Student: The target is bacterial NADH-quinone oxidoreductase subunit E.

Target sequence: MLPRELEQEIAEMVRETDHVEEKIIDVIYLLQRHFGYFSDEAMGHAARLTGKTLVELEELATFYDFIYREPLGRFVIHVCDGVTCWMHHENGLFDYLCRKLGVEVGETTADGLFTVLPTACLGNCHNAPAMLVNGEHYGRLTPEKVDRILDNLRENADTIPLCLCR

Starting binder: NESEEIKERFLIIFKRLMKILPKNPRFRYKLKRRYRRFEEYAKKTGNPKELRKMIKIIIKILEKLKKHGSKRMRRRIDRLIKRLQEI

Backbone model:
């Protein structure tokens, strides 16, 4: 069940346009923020309020890196996986993070703090290795820098905002 | 029934696909996630039309992926796309 205010906000957004396609991502982000991720329930509401089919919504979730179809940790780490990193698979930032945190791709740490996800290159290959943490950019990473960033995130978890898209 | 036949044919092709793809985390993650959602929809509805639409999402991922592959990889992916389209 959606709060009345949220349902009214989404309904108004849809009514204000002849092209719901222009608003659908914003609708998804509102629902994602309310539910914590773009859950099956959130997707059902999106379909009902926008007229999109479930398969159309699944497609959007497939190709928008910030639409999350699974529960997430407090900090969502997006790792850039550009072509150069692909060729050096055994010593990359992705492998280091997964080993350090004790998780596989897409998993959340047992303490609920970190989820590690791949993402497309965001034009920051010159500052590689790079990652986003809840949308904040970190570049020229070394194992020591990563350790410090993770420690700071743990120590300041209550003051650091969630990802804007949730 | 028709939905079970679609599931069996898709699983065979998907297993082949996961064996030939390079270990690129982004595409492997996307493909594995789509397969799990396909399984979930197959269990809930069993609607052949919906299952084929889910397979079309997989095909779109493969079209993007092959742009980054060698000539040999692109040919292998194209053969799998053709098989998926025939489901």

Tutor: Every structure and outcome here is a computed prediction, and none has been measured in an experiment.

Student: What happens with binder Arg37 to Tyr, in helix 2? The arginine forms salt bridges with target Asp40 and Glu70, rests against Glu58 and hydrogen-bonds to the backbone of Arg69, despite their like charges.

Tutor: The result is a predicted loss, so the starting binder remains the parent sequence. The variant cannot be placed reliably on the target. Neutral tyrosine probably cannot replace the attraction to those acidic residues.

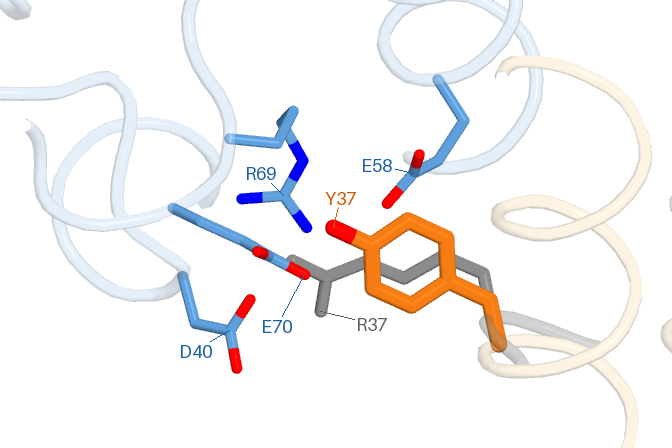
Binder Arg37 to Tyr, with the old side chain gray, the new one orange, and target Asp40, Glu58, Arg69 and Glu70 blue. Only one of the repeated predictions is pictured each time, with dashes for its possible hydrogen bonds; a bond that most other predictions lack is treated as absent in the text.

Student: And binder Arg26 to Phe, early in that helix? The arginine lies against target Asp81, Pro118, Thr119 and Ala120, with a backbone hydrogen bond to Asp81.

Tutor: The prediction is essentially unchanged, and the substitution is not kept. The ring touches target Asp81, Phe94, Val105 and Pro118, while binder Arg37 gains a salt bridge to target Glu58. The new contacts may simply offset those given up.

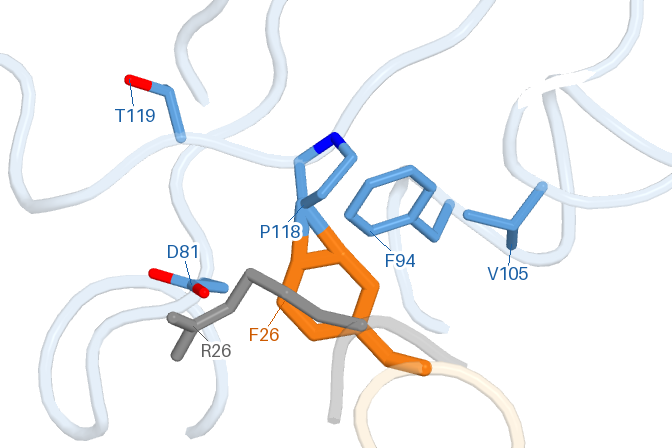
Binder Arg26 to Phe, with target Asp81, Phe94, Val105, Pro118 and Thr119.

Student: Binder Tyr41, further along helix 2, only grazes target Met43, Leu54 and Glu58. How does Tyr41 to Arg fare?

Tutor: It brings a large predicted loss, with no dependable model of the complex. Such light contacts hardly explain that, though a flexible, charged side chain may be a poor substitute for a ring beside this partly hydrophobic patch.

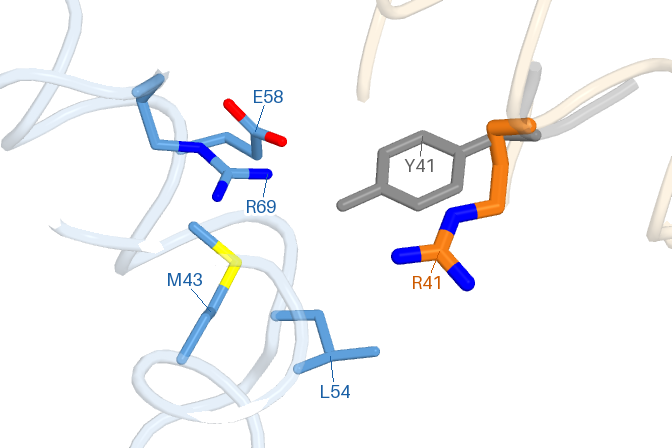
Binder Tyr41 to Arg, overlaid on the parent's pose beside target Met43, Leu54, Glu58 and Arg69.

Student: What about Tyr41 to Ala, at the same binder position?

Tutor: A predicted loss follows, and the placement is again uncertain. Alanine adds no charge, which suggests that removing the ring is itself costly. Tyr41 stays.

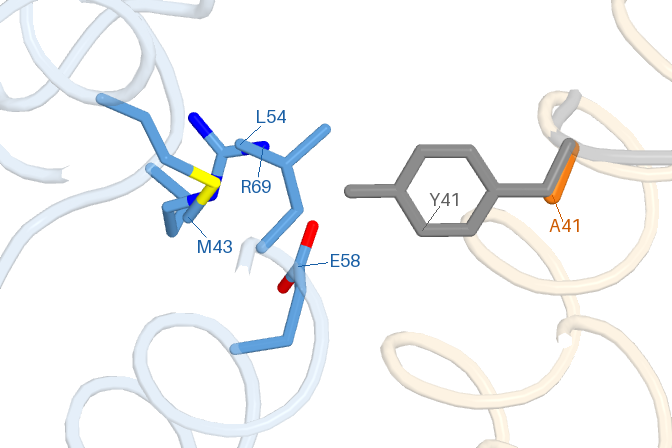
Binder Tyr41 to Ala, overlaid on the parent's pose beside target Met43, Leu54, Glu58 and Arg69.

Student: Binder Arg34, in helix 2, forms a salt bridge with target Glu58 and both touches and hydrogen-bonds to Thr62. What does Arg34 to His do?

Tutor: It gives a predicted gain, and this variant becomes the parent sequence. Histidine only brushes those two residues. Meanwhile, binder Arg33 gains a hydrogen bond to the backbone of target Ala61, and binder Lys53 leaves target Val55. The local contacts don't explain the gain, but a shorter side chain might let the helix settle differently.

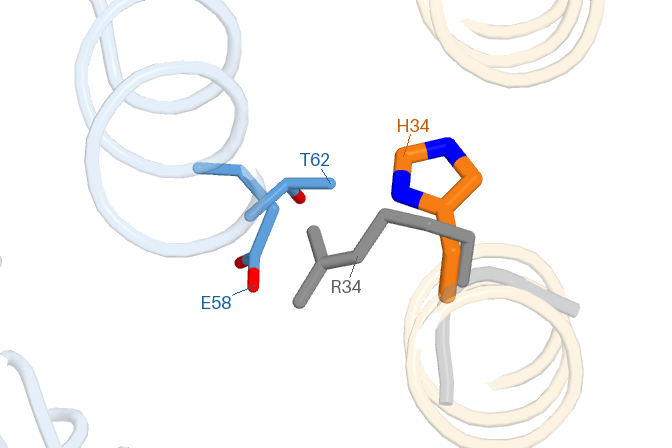
Binder Arg34 to His, with target Glu58 and Thr62.

Student: In helix 3, binder Ile61 sits against target Thr62 and Phe63. What comes of Ile61 to Lys?

Tutor: The predicted loss is large, so Ile61 is retained. No trustworthy bound arrangement emerges. Isoleucine likely provides a nonpolar surface for the target's phenyl ring, whereas lysine's charge would be costly to shield from water there.

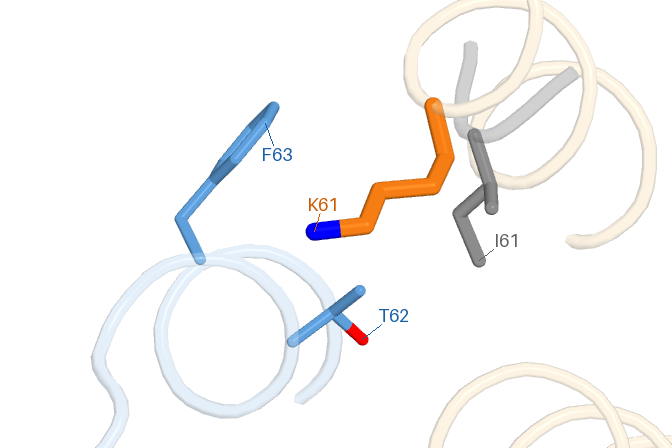
Binder Ile61 to Lys, with target Thr62 and Phe63.

Student: How about binder Arg26 to Tyr? In this parent, the arginine forms a salt bridge with target Asp65 and touches Asp81, Pro118, Thr119 and Ala120.

Tutor: That is a predicted gain, carried forward alongside His34. Tyrosine keeps the contacts with target Pro118, Thr119 and Ala120, and both touches and hydrogen-bonds to Asp65. Since phenylalanine made no difference, the hydroxyl may be what helps, although that comparison used an earlier parent.

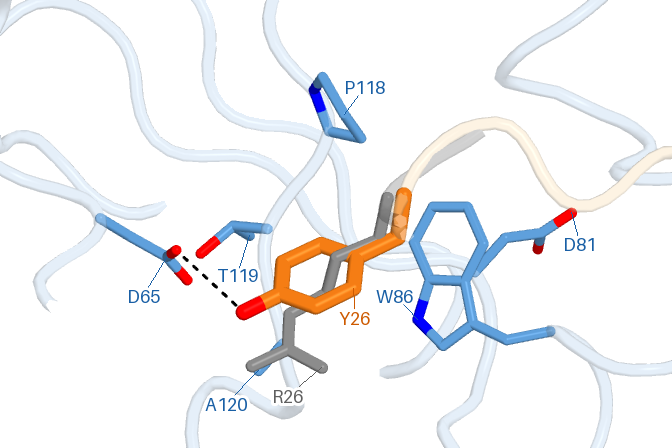
Binder Arg26 to Tyr, with target Asp65, Asp81, Trp86, Pro118, Thr119 and Ala120.

Student: Binder Tyr41 now rests on target Leu54 and Val55 and hydrogen-bonds to Glu58. What is the effect of Tyr41 to Phe?

Tutor: The prediction stays about level, and the parent sequence stands. Of those contacts, phenylalanine retains only target Val55, and binder Arg37 loses its hydrogen bond to the backbone of target Arg69. Here the ring seems to matter more than the hydroxyl.

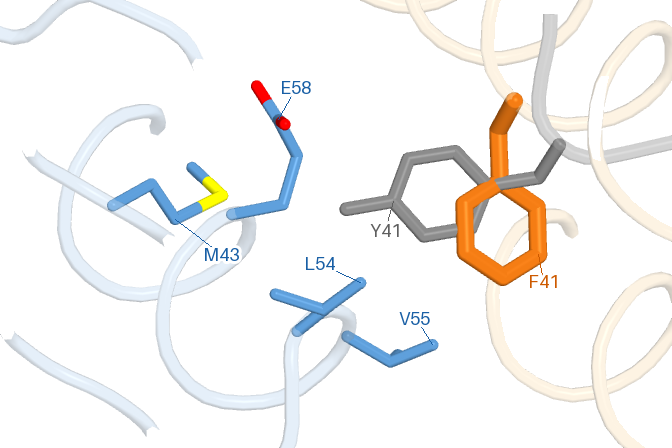
Binder Tyr41 to Phe, with target Met43, Leu54, Val55 and Glu58.

Student: And binder Glu50 to Asp, in helix 3, where the glutamate just reaches target Val55?

Tutor: Neither gain nor loss is predicted, so Glu50 stays. Aspartate sits more fully against target Val55, and binder Phe27 meets target Trp86. Shortening this side chain while preserving its charge appears to matter little, even with the added contact.

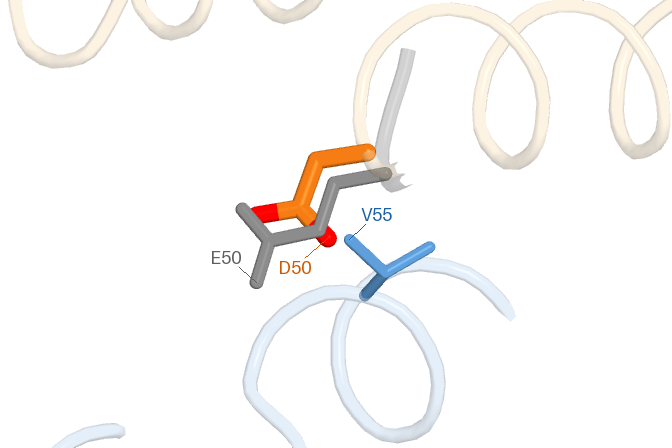
Binder Glu50 to Asp, with target Val55.

Student: With Tyr26 in the binder, what does Ile61 to Lys do? The isoleucine still contacts target Thr62 and Phe63.

Tutor: Once more there is a large predicted loss, and the variant, which has no reliable placement, is dropped. The same result in two parents supports the idea that this spot needs a nonpolar side chain.

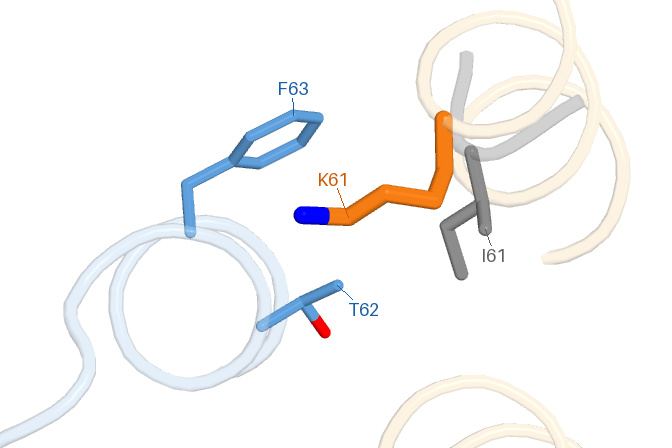
Binder Ile61 to Lys, beside target Thr62 and Phe63.

Student: One helical turn away, binder Ile57 leans on target Glu59 and Thr62. How does Ile57 to Thr turn out?

Tutor: A predicted gain makes this variant the parent sequence. Threonine hydrogen-bonds to target Glu59 and lies against both Glu59 and Phe63. Binder His34 now touches and hydrogen-bonds to target Thr62, and binder Pro22 reaches target Met87. Threonine probably suits this mixed surface by offering a hydroxyl to the carboxylate and a methyl group for packing.

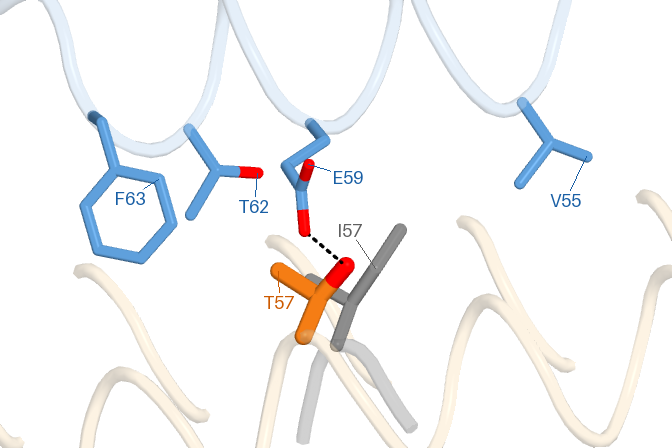
Binder Ile57 to Thr, with target Val55, Glu59, Thr62 and Phe63.

Student: Given those contacts with target Glu59 and Phe63, what about binder Thr57 to Ser?

Tutor: It produces a predicted loss, so Thr57 remains. Serine preserves the hydrogen bond and packing with target Glu59 but loses Phe63, while binder His34 picks up target Glu58. Serine lacks threonine's methyl group, so the hydroxyl alone seems insufficient.

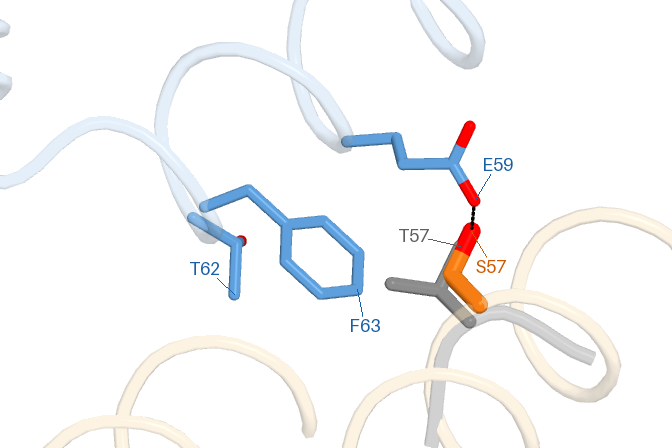
Binder Thr57 to Ser, with target Glu59, Thr62 and Phe63.

Student: What follows from binder His34 to Leu, now that the histidine touches and hydrogen-bonds to target Thr62?

Tutor: His34 stays, because the variant shows a large predicted loss. Leucine still touches target Thr62, but its side chain cannot hydrogen-bond. Binder Lys30 and Arg33 gain packing, yet binder Tyr26 and Arg37 lose theirs against target Asp65 and Arg69, respectively, and binder Thr57 loses its hydrogen bond to target Glu59. Taken with the arginine result, this suggests that a compact polar residue best seats the binder.

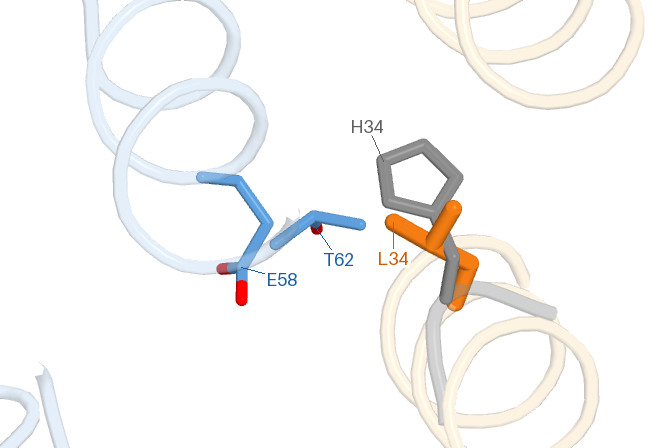
Binder His34 to Leu, with target Glu58 and Thr62.

Student: In this parent, binder Tyr41 contacts target Leu54 and Glu58, hydrogen-bonding to the latter. What does Tyr41 to Ile give?

Tutor: It gives a large predicted loss and is set aside. Isoleucine makes no consistent contact with the target, and binder Pro22, Tyr26 and His34 lose their packing against target Met87, Asp65 and Thr62, respectively. Hydrophobicity alone apparently isn't enough. With only phenylalanine tolerated as a replacement, the reach and flat shape of a ring likely matter.

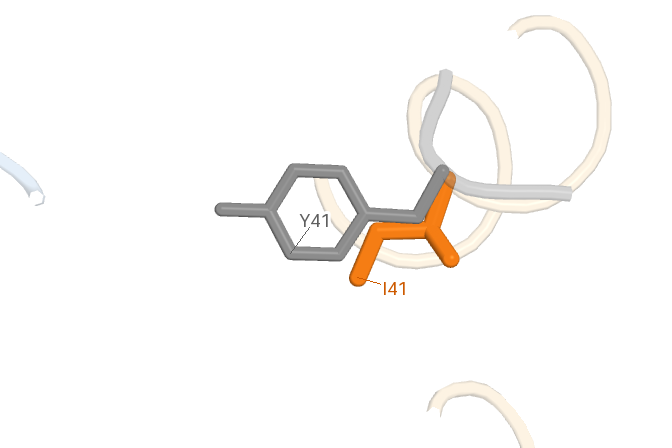
Close-up of binder Tyr41 to Ile.

Student: And binder Lys53 to Ala, in helix 3? The lysine currently touches target Val55 and forms a salt bridge with Glu56.

Tutor: The prediction hardly moves, and the parent sequence is kept. Alanine only skims target Val55. Binder Lys44 gains a salt bridge to target Asp40, while binder Met54 and His68 meet target Glu58 and Val83, respectively. Either the lost bridge contributes little or these contacts compensate.

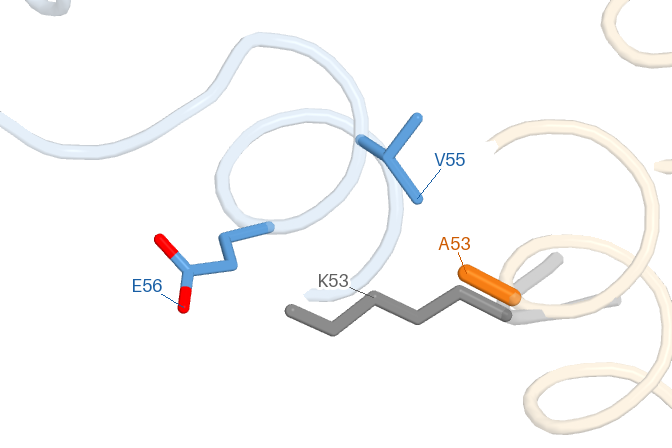
Binder Lys53 to Ala, with target Val55 and Glu56.

Student: Which design comes out best overall?

Tutor: The one combining Arg26 to Tyr, Arg34 to His and Ile57 to Thr. It shows a large predicted gain over the start, and its interface is modelled with confidence.

Its sequence is: NESEEIKERFLIIFKRLMKILPKNPYFRYKLKRHYRRFEEYAKKTGNPKELRKMIKTIIKILEKLKKHGSKRMRRRIDRLIKRLQEI

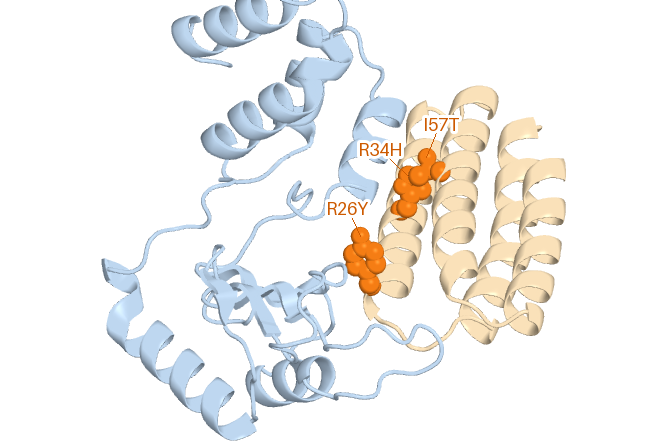
The whole final complex, with the target pale blue, the binder pale orange and the side chains that differ from the start as orange spheres.

Student: So what does this target want from a binder?

Tutor: The predictions favor two helices that combine polar partners for the target's acidic residues with close packing. On binder helix 2, they favor tyrosine at 26, spanning target Asp65 and the Pro118 to Ala120 stretch, and a compact polar histidine at 34, facing target Thr62. They also prefer arginine at 37, near target Asp40 and Glu58, and an aromatic ring at 41, near target Leu54 and Val55.

On binder helix 3, they favor threonine at 57, serving both target Glu59 and Phe63, and nonpolar isoleucine at 61, against target Thr62 and Phe63. Binder positions 50 and 53 look more tolerant. Other contacts, such as binder Pro22 with target Trp86 and binder Tyr29 with target Val105, are modelled, but no substitution probes their importance.

In the binder, the predictions argue against lysine at 61, a nonaromatic residue at 41, leucine at 34, tyrosine at 37, and trimming threonine to serine at 57.